The target is a MerR family transcriptional regulator from Limosilactobacillus.

Target sequence: MLTSGQLAQRCHTSIRTVQYYDQKGLLHAKRSHSNRREYDKKDLLRLQQILTYRKLGFKLNDIQKLMDHDQSAQILSSLIDKQIRYKNNFTKSNHSLKG

Starting binder: MSELEKKALKEVLKRLGFSDKEIDKIVEGLDKNKDDVEKLAKILYKLLKAIAKKRGIKDVTDEEIKEIANLLAFLAKNPPAGMIVYLVRIAESQ

Structure prediction before any mutation:
């Protein structure tokens, strides 16, 4: 089990960032006997995924959907079925190949 | 990769201008190596360089392409939806 500080240190980010994603429901802190937030290995991997998505320019709402199994499956299905609509409505990426 | 993921990836690669033979090779390579991040990164590096060439993208360095390939390789392990959606954004950017 990791504290918020230990999780932040391992992911090269701030405690404030860990608290933010926990508040948004993307991390699943457990409570110790002293009611302190603790994180497991799944939360470590989950935070690493979140930070990777951010580096690629994804917005928080998209990250949450892509990390959810059912919602990501719906996104992939719509890509296959909605080729014409997708060309007209999809938002541009900030990290295309230009950086 | 699931059949849904493969089908979505093939569709995006088709939009990016790859032939059916190229698409089959790319998808097989990513599926076969789904547990090997270094091999995934090498495949994705070559894919991104090919995309840049096809689309006339000149303002990205090899080091930036390598960084993006490493990020996509991490996402491609499980689940690859983020990798696929990133490629869609390239296909629709111009």
């Amino acid at each position: 089990m990791l504290t918020s500080g230990q999780l932040a240190q391992r992911c090269h980010t701030s405690i404030r960032t860990v608290q933010y994603y926990d508040q948004k429901g993307l991390l699943h802190a457990k409570r110790s006997h002293s009611n302190r937030r603790e994180y497991d290995k799944k939360d470590l991997l989950r935070l690493q995924q979140i930070l990777t998505y951010r580096k690629l320019g994804f917005k928080l709402n998209d990250i949450q959907k892509l990390m959810d199994h059912d919602q990501s499956a719906q996104i992939l299905s719509s890509l296959i079925d909605k080729q014409i609509r997708y060309k007209n409505n999809f938002t541009k990426s900030n990290h295309s190949l230009k950086g | 990769m699931s059949e849904l993921e493969k089908k979505a990836l093939k569709e995006v690669l088709k939009r990016l201008g790859f032939s059916d033979k190229e698409i089959d090779k790319i998808v097989e390579g990513l599926d076969k190596n789904k547990d090997d991040v270094e091999k995934l990164a090498k495949i994705l590096y070559k894919l991104l360089k090919a995309i840049a060439k096809k689309r006339g993208i000149k303002d990205v360095t090899d080091e930036e392409i390598k960084e993006i390939a490493n990020l996509l390789a991490f996402l491609a392990k499980n689940p690859p939806a983020g990798m696929i959606v990133y490629l869609v954004r390239i296909a629709e950017s111009q």

All structures and binding outcomes here come from computational prediction, and none has been measured experimentally.

## Step 1: Positions 4, 8 and 84

What happens with Leu4→Gln, Ala8→Leu and Ile84→Val? All three original binder residues touch target Leu76, with Leu4 also meeting the target's Ala73 and Ser77, and Ala8 its Ile80.

Computed binding drops sharply, and no reliable pose emerges. Changing polarity and size around one hydrophobic patch may spoil the fit, though no single substitution can be blamed.

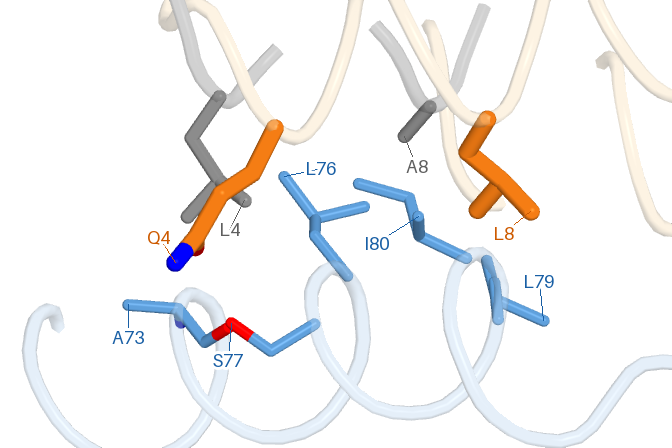
Leu4→Gln and Ala8→Leu overlaid on the earlier pose near Ala73, Leu76 and Ile80, with old side chains gray, new ones orange and target residues blue. Dashes in these pictures mark polar contacts in a single prediction; the text counts only contacts that most of the models share.

## Step 2: Position 82

What does Gly82→Met do? This glycine, in the binder's fifth helix, only grazes target Tyr53, Phe58 and Leu66.

It is predicted to weaken binding greatly, leaving the binder's placement uncertain. Glycine probably permits a close approach that a long side chain obstructs.

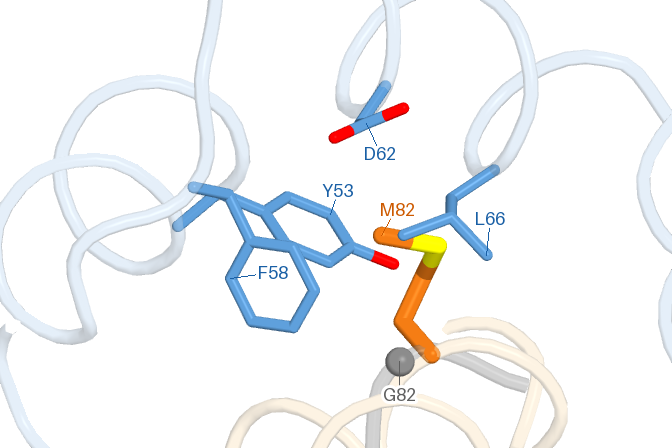
Gly82→Met overlaid on the earlier pose near target Tyr53, Phe58 and Leu66.

## Step 3: Positions 11, 52 and 74

How do Glu11→Asp, Ala52→Ile and Phe74→Tyr fare? Glu11 hydrogen-bonds to target Gln83, Ala52 has no steady target contact, and Phe74 lies against target Gln48, Gln49 and Thr52.

The calculation strongly disfavors them and finds no dependable pose. Tyrosine's hydroxyl may be hard to accommodate, but either companion could be responsible.

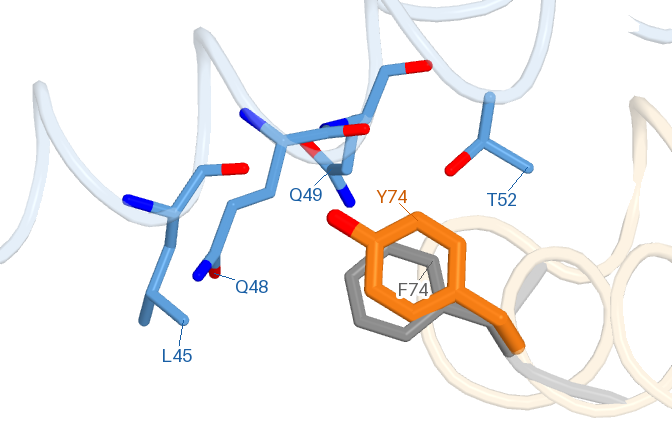
Phe74→Tyr overlaid on the earlier pose near target Leu45, Gln48, Gln49 and Thr52.

## Step 4: Positions 75, 81 and 92

What follows from Leu75→Ala, Ala81→Leu and Glu92→Met? Leu75 contacts target Thr52, Tyr53 and Leu56, Ala81 meets target Leu76, and Glu92 brushes target Tyr86 and Lys87.

Expected affinity falls steeply, with no convincing complex. A cavity at 75 and crowding at 81 are both plausible causes.

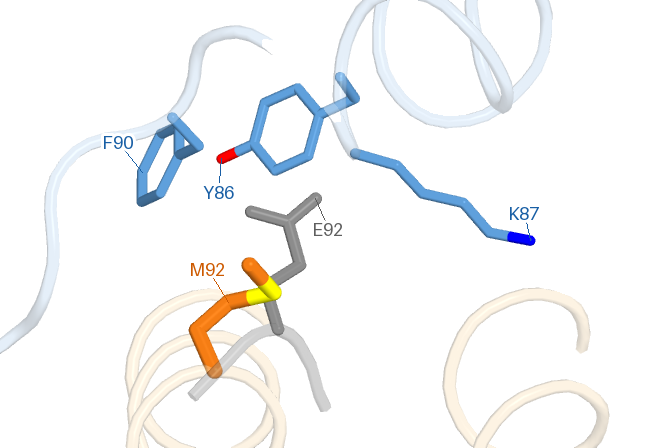
Glu92→Met overlaid on the earlier pose near target Tyr86, Lys87 and Phe90.

## Step 5: Position 74

What about Phe74→Met alone? The ring rests on target Gln48, Gln49 and Thr52.

This variant is far inferior by the score. The pose shifts, Met74 only skims target Ile75, and the binder's Arg15, Asp59 and Val60 lose contacts. A flexible chain apparently cannot replace the ring's flat packing surface.

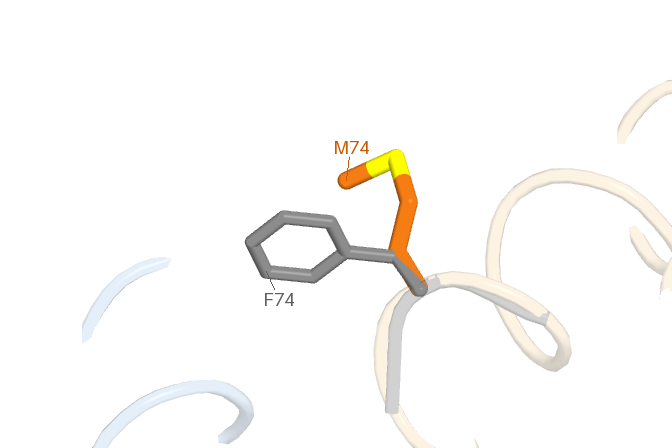
Phe74→Met with the old binder overlaid on the new pose and no target residue near enough to draw.

## Step 6: Positions 60, 71 and 74

How does the binder respond to Val60→Ile, Leu71→Tyr and Phe74→Tyr? Val60 touches target Leu97, while Leu71 contacts target Thr52, Lys55 and Leu56, one helical turn from Phe74.

Computed binding goes far down, and the pose is unresolved. Neighboring tyrosines may crowd the target helix, though their effects are not separated.

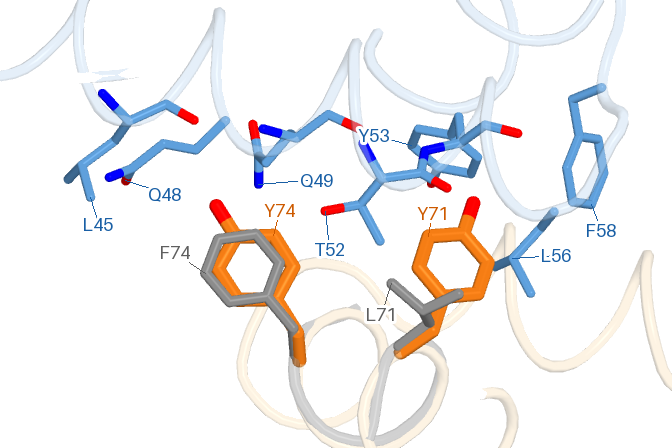
Leu71→Tyr and Phe74→Tyr overlaid on the earlier pose near target Gln48, Thr52 and Leu56.

## Step 7: Position 71

What comes of Leu71→Ile, a change of shape at the contact with target Thr52, Lys55 and Leu56?

It is expected to reduce affinity greatly. In a shifted pose, Ile71 keeps Lys55 and Leu56 but not Thr52, and binder Tyr86 loses its hydrogen bond to the backbone of target His95. Branching close to the backbone may sit poorly in this binder helix.

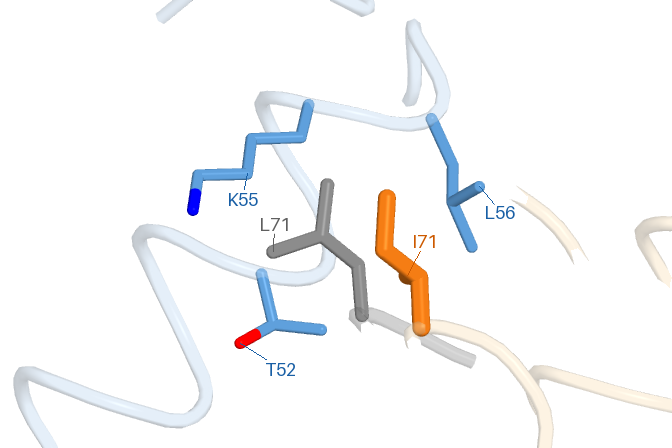
Leu71→Ile beside target Thr52, Lys55 and Leu56.

## Step 8: Position 11

What is the effect of Glu11→Val? The glutamate, in the binder's first helix, hydrogen-bonds to target Gln83.

Computed binding goes up, and this becomes the running best. Val11 packs against Gln83 as the pose shifts, although the binder's Arg15, Val60 and Tyr86 each give up an interaction. A compact nonpolar group may suit this spot near target Leu79 and Ile80 better than a charge.

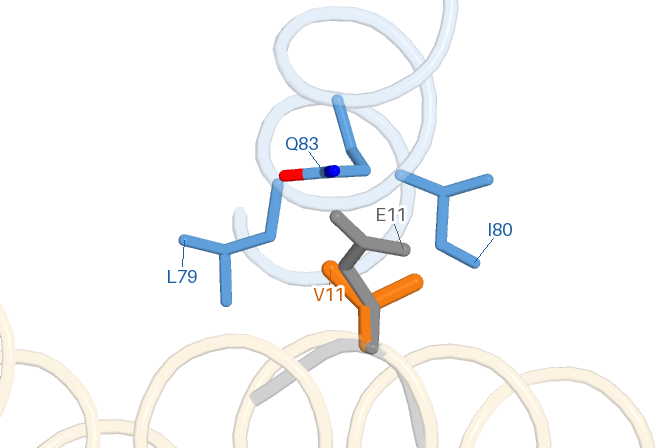
Glu11→Val beside target Leu79, Ile80 and Gln83.

## Step 9: Position 30

With Val11 in place, what does Leu30→Phe do? Leu30, in the binder's second helix, makes no lasting target contact.

Predicted binding is essentially unchanged, so the running best stays. Phe30 is also off the interface, which probably explains the indifference.

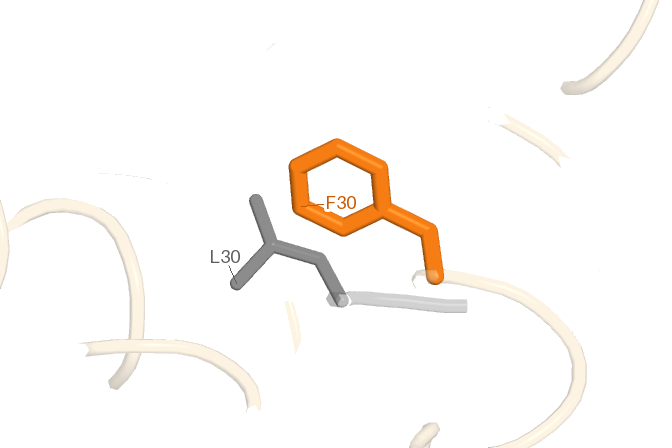
Leu30→Phe, with no target residue near enough to draw.

## Step 10: Positions 71, 88 and 92

How do Leu71→Ala, Val88→Ala and Glu92→Asp compare with the running best? Leu71 meets target Thr52, Lys55 and Leu56, Val88 touches target Leu79, and Glu92 has no steady partner.

They come out about level by the score and are not kept. Ala71 retains only Leu56, Ala88 still reaches Leu79, and Asp92 stays free. Leucine's bulk seems dispensable here, suggesting that isoleucine's problem was shape more than lost contact.

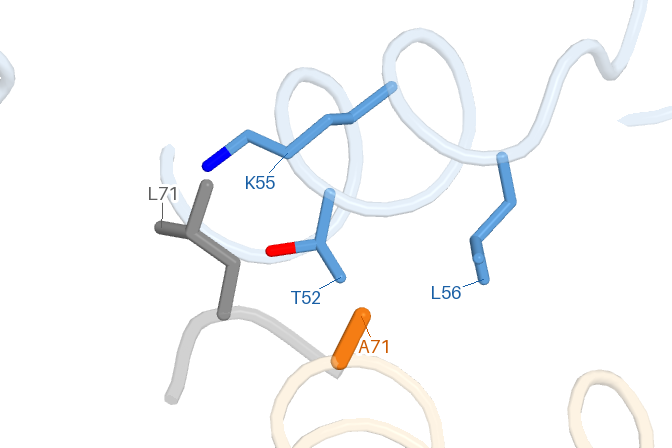
Leu71→Ala beside target Thr52, Lys55 and Leu56.

## Step 11: Positions 30, 71 and 92

What if Leu30→Phe accompanies Leu71→Ala and Glu92→Asp? Of the original residues, only Leu71 steadily touches the target, at Thr52, Lys55 and Leu56.

Expected affinity hardly moves, and the running best stands. Ala71 keeps Leu56 and binder Leu75 gains target Gln49, perhaps offsetting the lost packing.

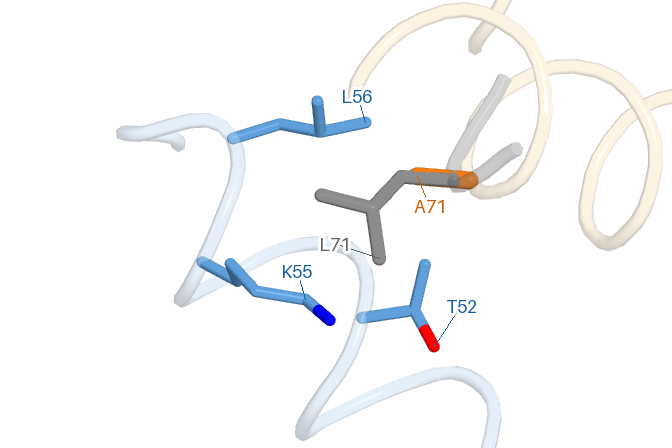
Leu71→Ala next to target Thr52, Lys55 and Leu56.

## Step 12: Positions 71, 72 and 81

Where do Leu71→Gln, Leu72→Ile and Ala81→Val lead? Both leucines contact target Leu56, and Ala81 sits against target Leu76.

They are predicted to weaken binding severely, with no trustworthy pose. A polar amide and added branching within helices could each disturb these nonpolar contacts.

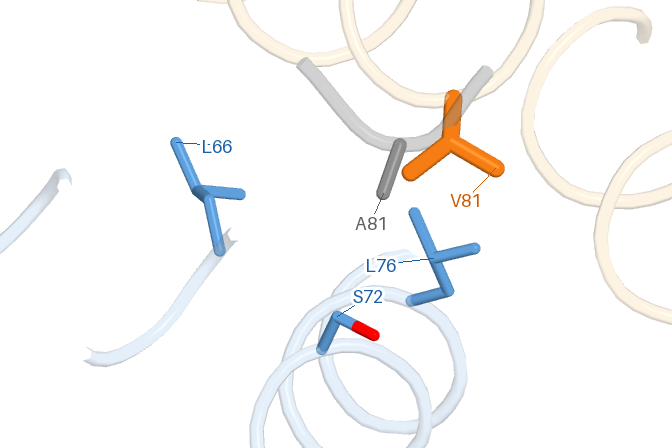
Ala81→Val overlaid on the earlier pose near target Leu66, Ser72 and Leu76.

## Step 13: Positions 75, 81 and 88

What do Leu75→Ile, Ala81→Asp and Val88→Met bring? The original residues touch, respectively, the target's Thr52 and Tyr53, its Leu76, and its Leu79.

The set is heavily disfavored by the calculation, which cannot place the binder with confidence. A charge against Leu76 could be costly, but is not tested alone.

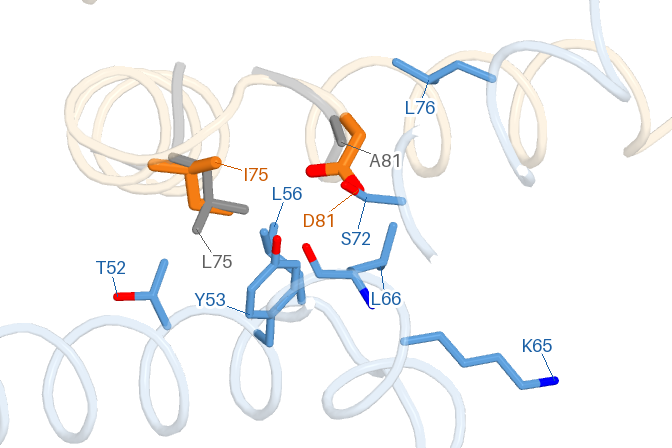
Ala81→Asp and Leu75→Ile overlaid on the earlier pose near target Thr52, Tyr53 and Leu76.

## Step 14: Positions 10, 71 and 88

What happens when Lys10→Arg joins Leu71→Ala and Val88→Ala? Lys10 has no steady target partner, Leu71 meets target Thr52, Lys55 and Leu56, and Val88 meets target Leu79.

Computed binding holds about steady, and nothing is carried forward. Arg10 stays off the interface, while the alanines preserve the Leu56 and Leu79 contacts, which may suffice.

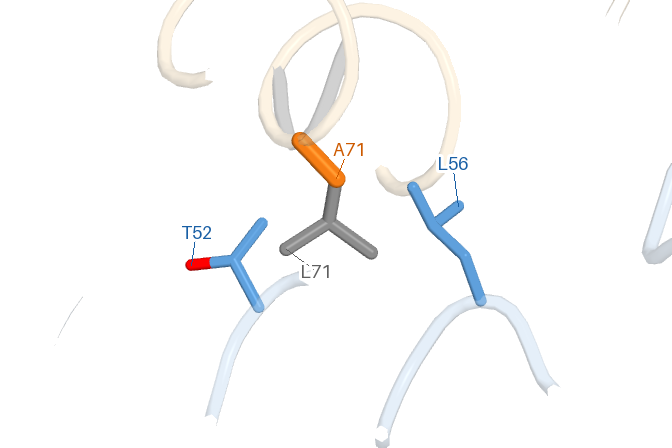
Leu71→Ala near target Thr52 and Leu56, with the old binder overlaid on the new pose.

## Step 15: Positions 11, 74 and 82

How do Val11→Ile, Phe74→Ile and Gly82→Ile turn out? Val11 touches target Gln83, Phe74 spans target Leu45, Gln48, Gln49 and Thr52, and Gly82 grazes target Tyr53, Phe58 and Leu66.

The result is much inferior by the score and lacks a settled pose. Removing the ring and filling the glycine's space echo steps 5 and 2, so either may contribute.

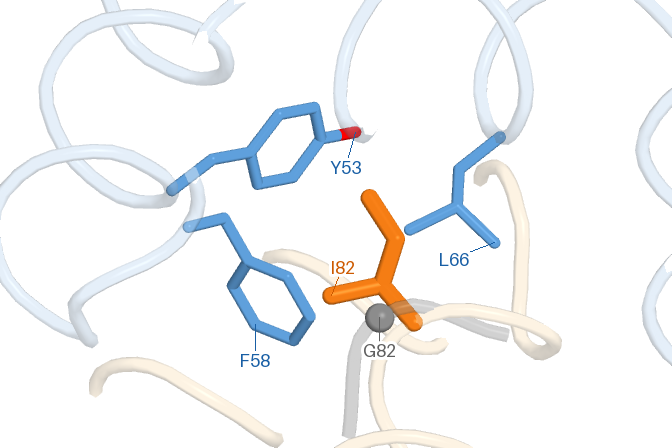
Gly82→Ile beside target Tyr53, Phe58 and Leu66.

## Step 16: Positions 4, 15 and 72

What results from Leu4→Gln, Arg15→Lys and Leu72→Val? Leu4 lies on target Ala73, Leu76 and Ser77, Arg15 now has no steady contact, and Leu72 touches target Leu56.

Predicted affinity falls a long way, and no clear pose forms. Polarity at 4 or shorter reach at 72 might undermine hydrophobic packing.

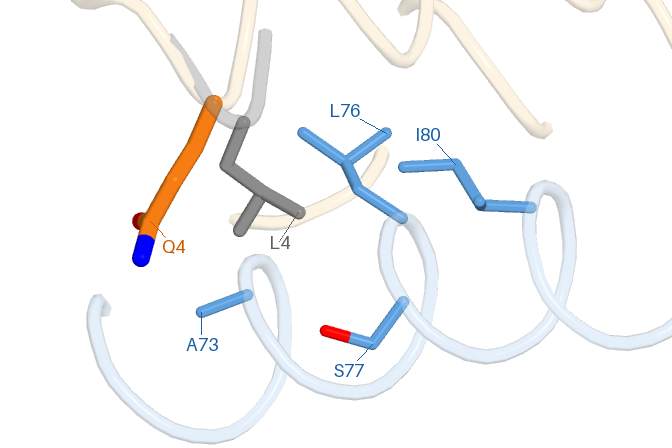
Leu4→Gln overlaid on the earlier pose near target Ala73, Leu76 and Ser77.

## Step 17: Positions 4, 71 and 88

And Leu4→Met with Leu71→Ala and Val88→Ala? Leu4 contacts target Ala73, Leu76 and Ser77, Leu71 target Thr52, Lys55 and Leu56, and Val88 target Leu79.

The calculation shows no real preference, so the running best remains. Met4 keeps Ala73 and Leu76, and the alanines keep Leu56 and Leu79. Methionine probably preserves the nonpolar character that glutamine lacks.

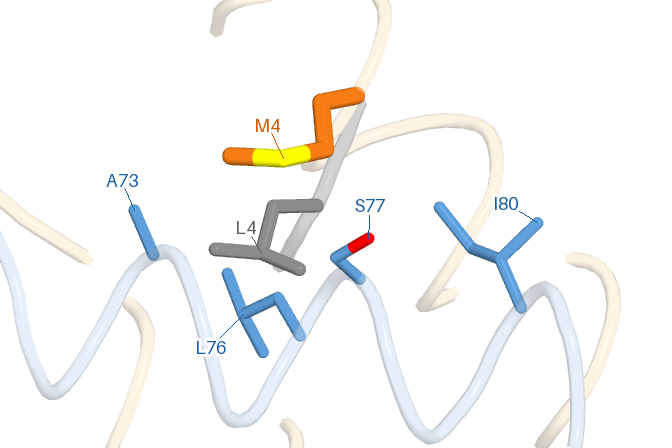
Leu4→Met beside target Ala73, Leu76, Ser77 and Ile80.

## Step 18: Positions 30, 71 and 79

What do Leu30→Phe, Leu71→Ala and Pro79→Ala do together? Leu71 meets target Thr52, Lys55 and Leu56, while Leu30 and the loop residue Pro79 have no steady target contact.

They are expected to enhance affinity, and all three enter the running best. Phe30 stays off the interface, Ala71 keeps Leu56, and Ala79 lightly touches target Gln49 and Tyr53. Comparison with step 11 hints that replacing proline lets the loop settle, but that substitution is never isolated.

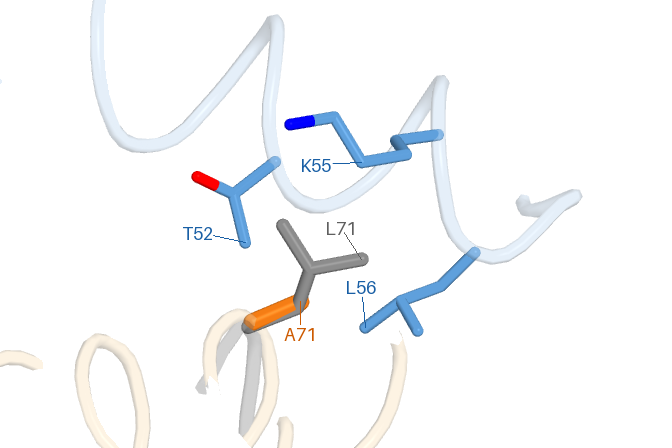
Leu71→Ala alongside target Thr52, Lys55 and Leu56.

## What the predictions favor

The best design overall carries Glu11→Val, Leu30→Phe, Leu71→Ala and Pro79→Ala, and is predicted to bind far more strongly than the start.

Final binder: MSELEKKALKVVLKRLGFSDKEIDKIVEGFDKNKDDVEKLAKILYKLLKAIAKKRGIKDVTDEEIKEIANALAFLAKNAPAGMIVYLVRIAESQ

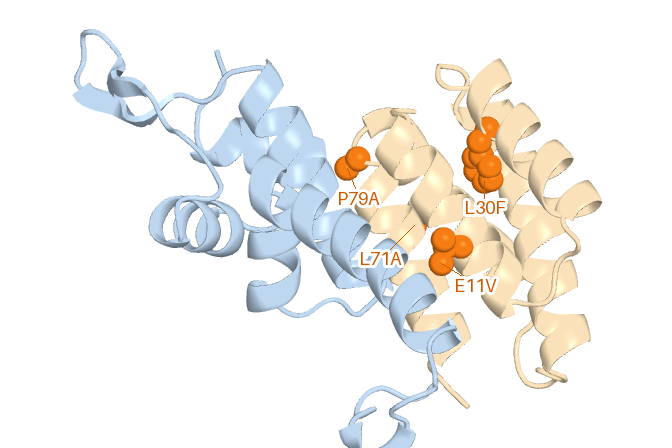
The final complex, with the target pale blue, the binder pale orange and side chains that differ from the start as orange spheres.

The predictions favor a largely nonpolar interface. Binder Leu4, Ala8, Val11, Ala81, Ile84 and Val88 cover the target helix bearing Leu76, Leu79 and Ile80. Valine is preferred to glutamate at 11, and methionine at 4 and alanine at 88 appear tolerated.

On the target's stretch from Leu45 to Leu56, the calculation favors phenylalanine at binder position 74 and leucines at 72 and 75, while alanine suffices at 71. Binder Val85, Tyr86 and Arg89 gather around target Phe58, and Arg89 forms a salt bridge with target Asp62, though these positions are never varied.

The clearest things to avoid are methionine at 74, isoleucine at 71 and a bulky replacement for Gly82. Glutamine at 4 and larger or charged residues at 81 also look unfavorable, but that evidence comes only from combined substitutions.